Scientist: How does a minibinder grip a surface where acidic side chains crowd around a small nonpolar patch? That is the problem posed by the strands and loops of this site on a GK1464-like domain-containing protein from Bacillaceae.

The target sequence is: MENVSIDQIMNDLQESFRPLMDKYDIDDIGTFEEEGQDQHYYVGYTVRKDGRVYMVHMPFTKNADGQLSLARQEWTVETDDPTDEDLGGFPTIDAVFEHLFK

The starting binder is: MSKEKREKLEKLEELYELMEKKYLKTGNGKIIGKFKLFATILTQYRNAEEEKEWRFILFILIFFAKRFVKFMRKEENPDIELINKLEEVLYEIQ

Computed backbone of the complex, before any changes:
């Protein structure tokens, strides 16, 4: 695990916007970050497709200097459906979108 | 700002005030996290000038508010009255 700045992570995510939107016919995409209560920092995408919004993210740990390292190689998905549980266990962003949209 | 954007903003501010009431007295980290995201993104909504931009931000704000309510419902003794008020505003926005 390498330590990187949040800005560097956000730039990497933004570089993937067009490829992901084209591949999966996503209507809108943006980044997000959230400080979790479990000593983790969550970073990933908000996406809109066919009138539904999804939040997909990976967990990082933050060191004393404010740098982030990947806590585990796992993407998770939040939905706004009150009856659905959050999904996890996806090793890549492509695995997430293949599950959600294909 | 357009009339529609102003009307939506008024409803979003109603959501904010209701969510803040819960935020100020909760120790639930999932609720705290979604409130903070909502508050930050609401500022972006106010500043957005293009219709496509504020409409996407609106979808994101609605998403955060729905997640906030979902976490409220999962609590052992959920505040049903506040949940109902939040859901009424969410219905009116959509």
């Amino acid at each position: 695990m390498e330590n990187v700045s949040i800005d560097q992570i956000m730039n990497d995510l933004q570089e993937s916007f067009r490829p992901l939107m084209d591949k999966y016919d996503i209507d809108d995409i943006g980044t997000f970050e959230e400080e979790g209560q479990d000593q983790h920092y969550y970073v990933g995408y908000t996406v809109r497709k066919d009138g539904r919004v999804y939040m997909v993210h990976m967990p990082f740990t933050k060191n004393a200097d404010g740098q982030l390292s990947l806590a585990r190689q796992e993407w998770t998905v939040e939905t706004d459906d009150p009856t659905d549980e959050d999904l996890g266990g996806f090793p890549t962003i492509d695995a997430v979108f293949e599950h959600l949209f294909k | 700002m357009s009339k529609e954007k102003r009307e939506k903003l008024e409803k979003l501010e109603e959501l904010y005030e209701l969510m803040e009431k819960k935020y100020l007295k909760t120790g639930n980290g999932k609720i705290i996290g979604k409130f903070k995201l909502f508050a930050t993104i609401l500022t972006q909504y106010r500043n957005a000038e293009e219709e496509k931009e504020w409409r996407f931000i609106l979808f994101i704000l609605i998403f955060f508010a729905k997640r906030f309510v979902k976490f409220m419902r999962k609590e052992e003794n959920p505040d049903i009255e506040l949940i109902n008020k939040l859901e009424e505003v969410l219905y009116e926005i959509q």

Colleague: It has to accommodate both kinds of chemistry. Every structure here, and every gain, loss or tie, is computed rather than measured.

Scientist: What happens with G33I in the binder's second helix and K70H in its third?

Colleague: That variant ranks worse. In the parent sequence, Gly33 grazes target Glu34, while Lys70 rests on target Pro82 and hydrogen-bonds to the Asp84 backbone. Histidine may lack the reach, but the variant has no reliable placement, and neither change is isolated.

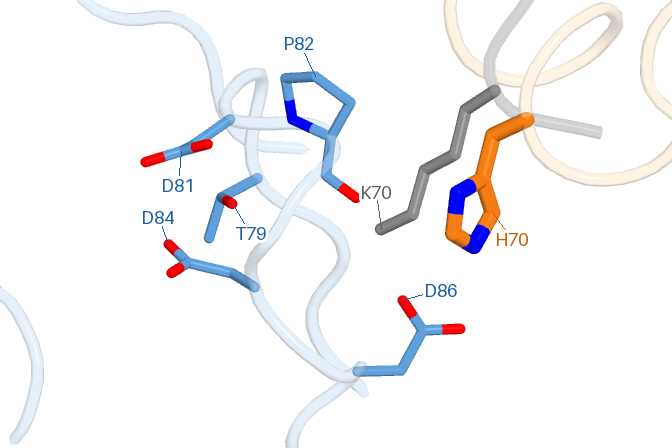
K70H is shown near target Pro82 and Asp84, with the old side chain gray, the new one orange and target residues blue. Here and below, any dashes link polar atoms that lie close in one sampled model; the text follows the consensus of the predictions, so the two can differ.

Scientist: And I32A in helix 2 with F64L in helix 3?

Colleague: The pair makes a far poorer predicted binder, with an uncertain binding position. Phe64 originally lies against target Met55, whereas Ile32 has no lasting target contact. Ile32 might support the binder's own fold, though this pair cannot establish that.

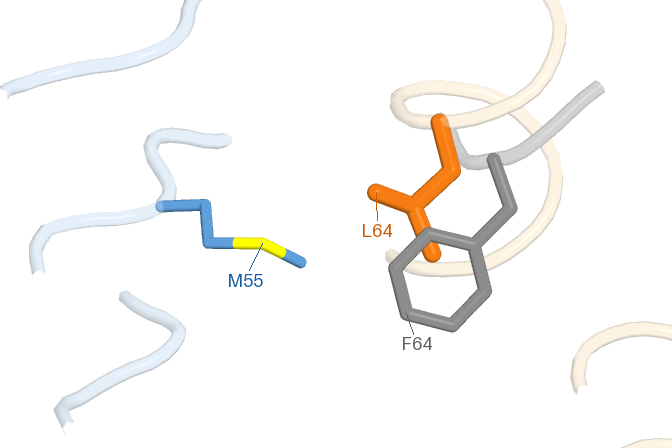
F64L is shown beside target Met55, with the variant laid onto the parent's pose.

Scientist: What about F56L, in helix 3?

Colleague: It ranks far worse. Phe56 nestles against target Asp28, Ile29 and Arg48, and with leucine no convincing complex emerges. The broad ring probably covers that stretch of strands as a smaller, branched group cannot.

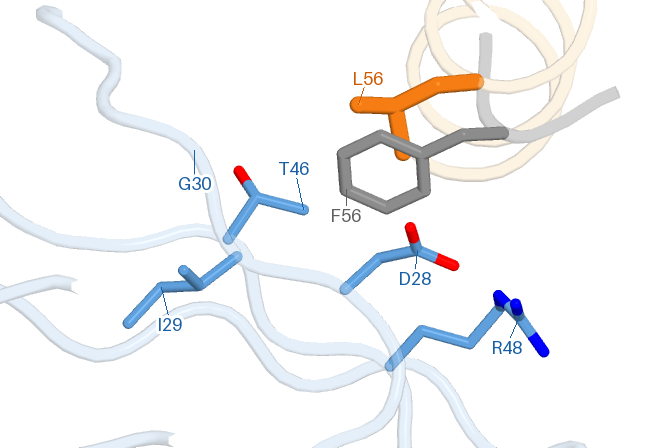
F56L is shown with target Asp28, Ile29 and Arg48.

Scientist: How does R67F fare, farther along that helix?

Colleague: Far worse than the parent sequence. Arg67 forms salt bridges with target Glu78 and Asp86 and a hydrogen bond to the Thr79 backbone. Phenylalanine can supply none of these, which may be why the variant finds no clear position.

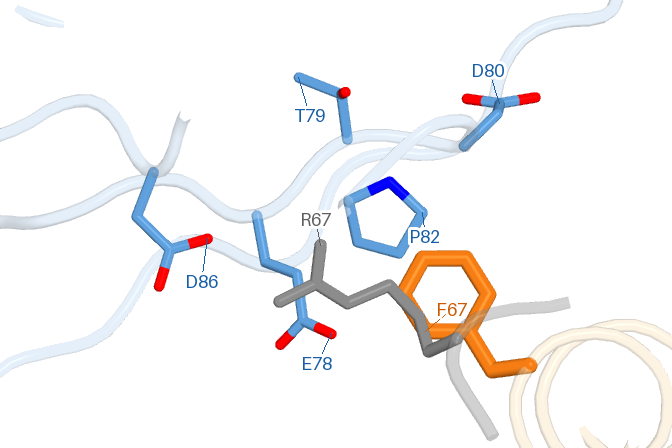
R67F is shown with target Glu78, Thr79 and Asp86.

Scientist: What does the charge reversal K74E do?

Colleague: The ranking hardly moves. Lys74, late in helix 3, pairs with target Glu85, while glutamate makes no steady contact. Binder Lys70 also loses its bond to the target Asp84 backbone, so these peripheral links seem dispensable.

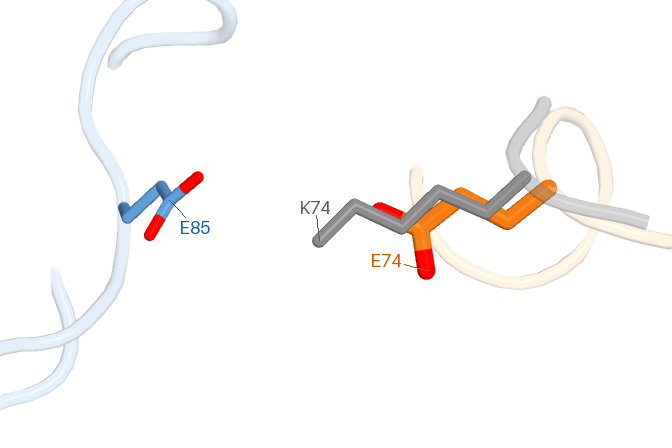
K74E is shown with target Glu85.

Scientist: And I41Y, in helix 2?

Colleague: This is a far better predicted binder, and it becomes the parent sequence. Ile41 has no persistent target contact; tyrosine brushes target Thr31 and Phe32, and binder Phe56 gains contact with target Thr46. The larger side chain may help seat the helices, though such light contacts hardly explain so large a gain.

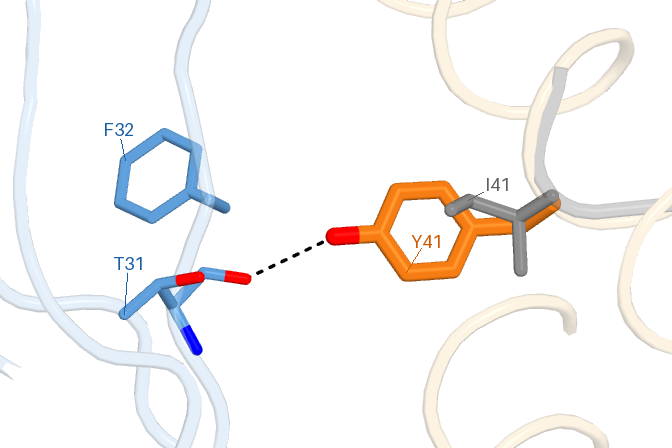
I41Y is shown with target Thr31 and Phe32.

Scientist: What comes of G29R in helix 2 plus F59R in helix 3?

Colleague: Together they rank far worse, and the complex becomes uncertain. Gly29 originally skims target Gln37, and Phe59 leans on target Arg48 and Val53. An arginine facing Arg48 could be repelled even on this acidic target, but either change may be responsible.

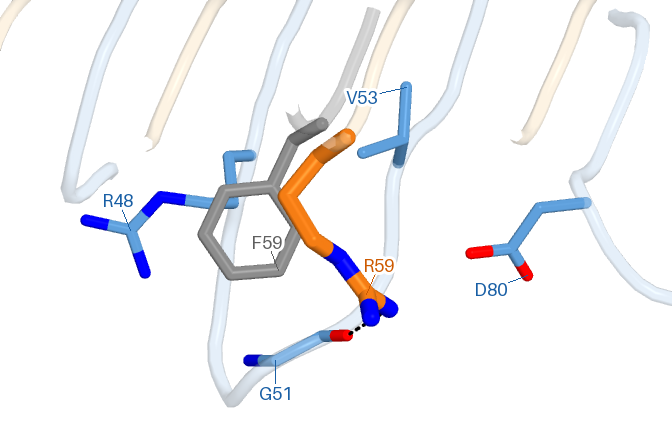
F59R is shown with target Arg48 and Val53.

Scientist: What about G29Y alone?

Colleague: It ranks level with the parent sequence, so glycine stays. Tyrosine turns a glancing contact with target Gln37 into fuller packing, apparently too little to matter.

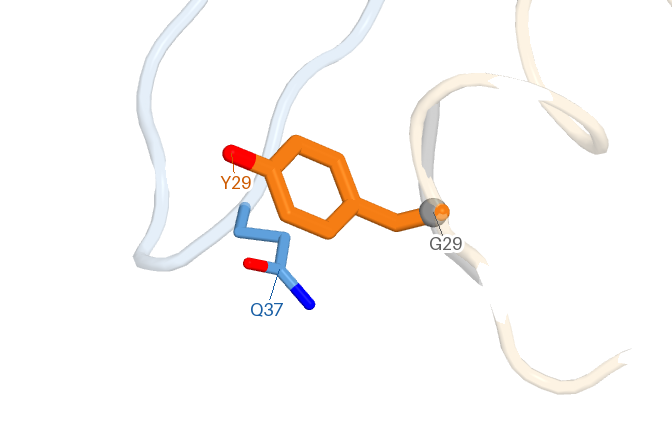
G29Y is shown with target Gln37.

Scientist: And F63I with K66R, midway along helix 3?

Colleague: The result is a far poorer predicted binder, lacking a dependable placement. Phe63 normally sits among target Val53, Met55 and Glu78 through Asp80, while Lys66 pairs with Asp80. Since arginine keeps the charge, isoleucine's shape is the likelier cause, though that is an inference.

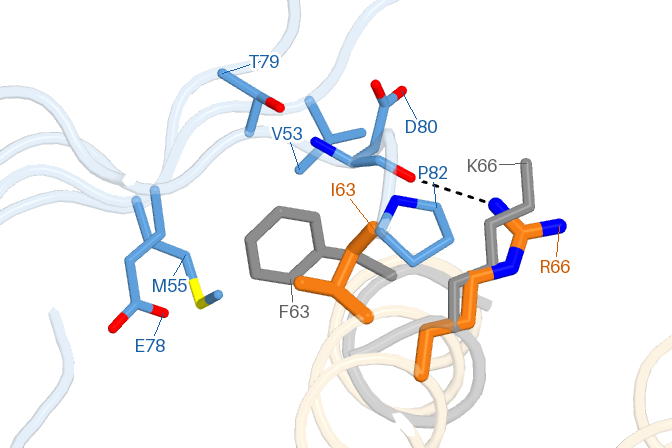
F63I and K66R are shown with target Val53, Met55, Glu78 and Asp80.

Scientist: How does R67T compare?

Colleague: It ranks worse. Threonine touches target Asp80 but gives up arginine's links to Glu78, Thr79 and Asp86. Binder Lys70 gains a bond to the target Asp81 backbone, yet binder Ile60 leaves target Thr46, and Lys66 loses its salt bridge. Polarity seems a poor substitute for length and positive charge.

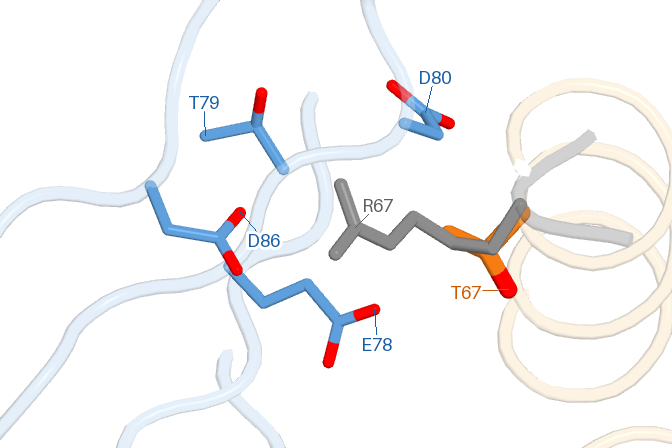
R67T is shown with target Glu78, Thr79, Asp80 and Asp86.

Scientist: What does F64L do by itself?

Colleague: It ranks better and is carried forward alongside Tyr41. Leucine keeps the contact with target Met55, and binder Leu37 now reaches that methionine too, perhaps because there is more room. This casts suspicion on I32A in the earlier pair, although that variant also lacked Tyr41.

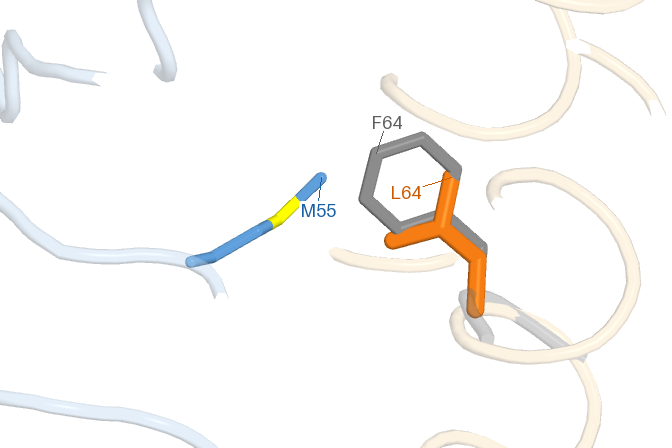
F64L is shown with target Met55.

Scientist: And adding a hydroxyl with F63Y?

Colleague: That ranks far worse. Tyrosine keeps the ring's target neighbors and adds a hydrogen bond to the target Glu78 backbone, so the contacts don't explain it. Stripping water from the hydroxyl might cost more than the bond returns.

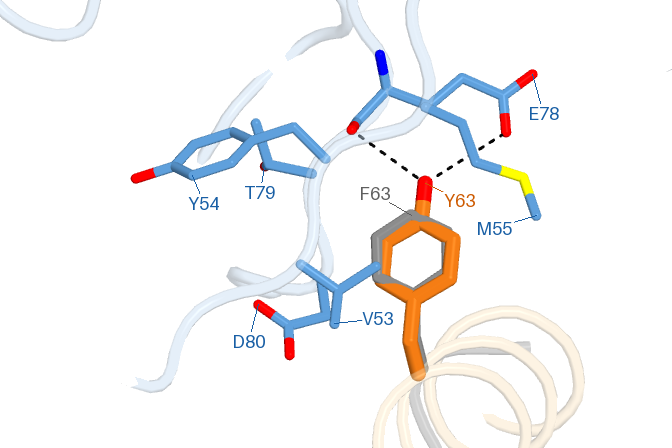
F63Y is shown with target Val53, Met55 and Glu78.

Scientist: What about F56R?

Colleague: It gives a far poorer predicted binder. The ring's packing against target Asp28, Ile29, Thr46 and Arg48 gives way to faint contacts with Asp28, Gly30 and Thr31, and binder Leu37 parts from target Met55. Taken with F56L, this suggests a need for an aromatic face.

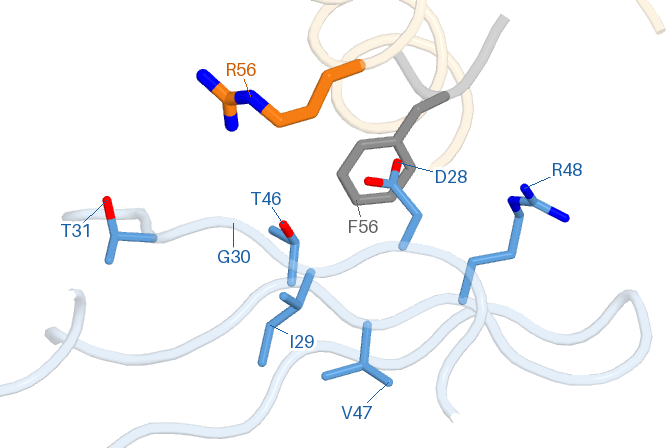
F56R is shown with target Asp28, Ile29, Thr46 and Arg48.

Scientist: How does K36W fare, in helix 2?

Colleague: It ranks far worse, though neither side chain holds a target contact. Elsewhere, binder Lys34 and Lys66 lose salt bridges to target Glu78 and Asp80, and Leu37 loses target Met55. Binder Lys30 and Arg67 pick up target Gln37 and Glu34, respectively, so the bulky ring may shift the interface indirectly.

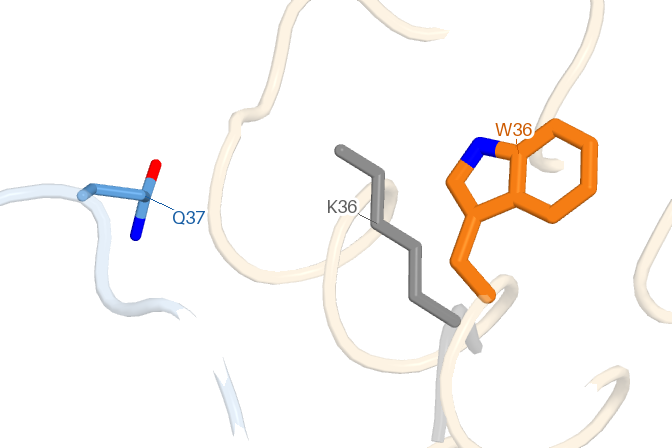
K36W is shown with target Gln37.

Scientist: And L64A?

Colleague: Alanine ranks far worse than leucine. It no longer reaches target Met55, although binder Ile60 moves in, and binder Phe56 trades target Arg48 for Gly30. Position 64 appears to prefer intermediate bulk.

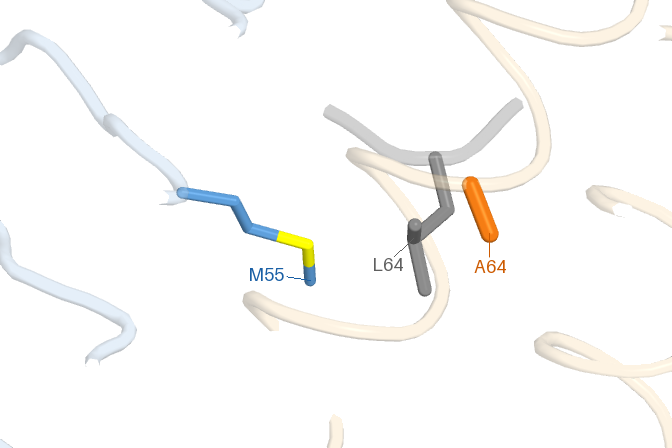
L64A is shown with target Met55.

Scientist: What happens with G29W and F59D together?

Colleague: They make a better predicted binder, which becomes the parent sequence. Where glycine only skims target Gln37, tryptophan spreads over Glu35, Gly36 and Gln37. Asp59 gives up phenylalanine's contact with target Val53 but forms a salt bridge with Arg48. Binder Lys34 also packs against target Glu34, Lys36 pairs with target Glu35, and Tyr41 hydrogen-bonds to target Thr46. Wider coverage and complementary charge could both help, but their shares are unknown.

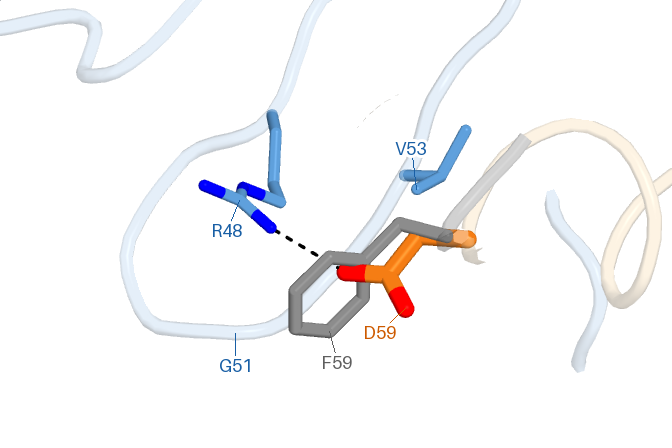
F59D is shown with target Arg48 and Val53.

Scientist: And F63L with K66G?

Colleague: The ranking is essentially unchanged, and the parent sequence stays. Leu63 keeps the ring's target neighbors except Glu78, while Gly66 loses the bridge to target Asp80 and merely grazes Pro82. Other contacts shuffle: binder Lys52 pairs with target Asp28, for instance, and Tyr41 loses its hydrogen bond. Leucine may fit where isoleucine, branched nearer the backbone, does not, though their accompanying changes differ.

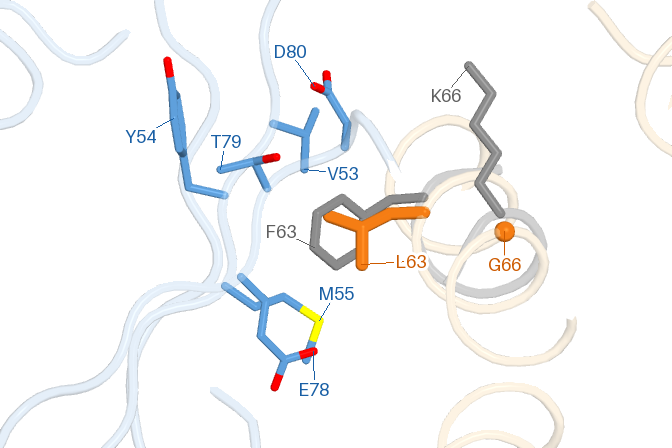
F63L and K66G are shown with target Val53, Met55, Glu78 and Asp80.

Scientist: Which design comes out best overall?

Colleague: The one carrying G29W, I41Y, F59D and F64L, which ranks far better than the start and has a confidently predicted interface.

Its sequence is: MSKEKREKLEKLEELYELMEKKYLKTGNWKIIGKFKLFATYLTQYRNAEEEKEWRFILDILIFLAKRFVKFMRKEENPDIELINKLEEVLYEIQ

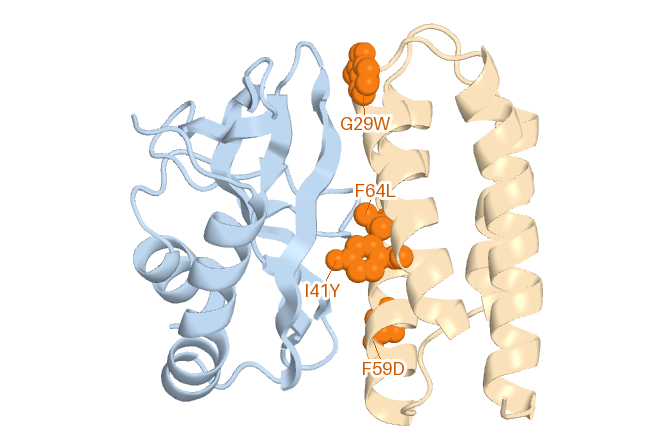
The whole final complex is shown with the target pale blue, the binder pale orange and side chains that differ from the start as orange spheres.

Scientist: So what does this target want from a binder?

Colleague: The predictions favor a nonpolar center on binder helix 3: an aromatic Phe56, phenylalanine or possibly leucine at 63, and a medium-sized Leu64 against target Met55. Around it, they favor charges matched locally, with the long, positive Arg67 facing target Glu78 and Asp86. Helix 2 benefits from Tyr41, and its Trp29 is favored jointly with Asp59, which faces target Arg48. The salt bridges from binder Lys66 and Lys74 appear less important.

The changes to avoid, by these predictions, are leucine or arginine at 56, tyrosine at 63, alanine at 64, tryptophan at 36, and phenylalanine or threonine at 67. Alanine at 32, arginine at 59 and isoleucine at 63 are suspect too, though each appears only alongside another change.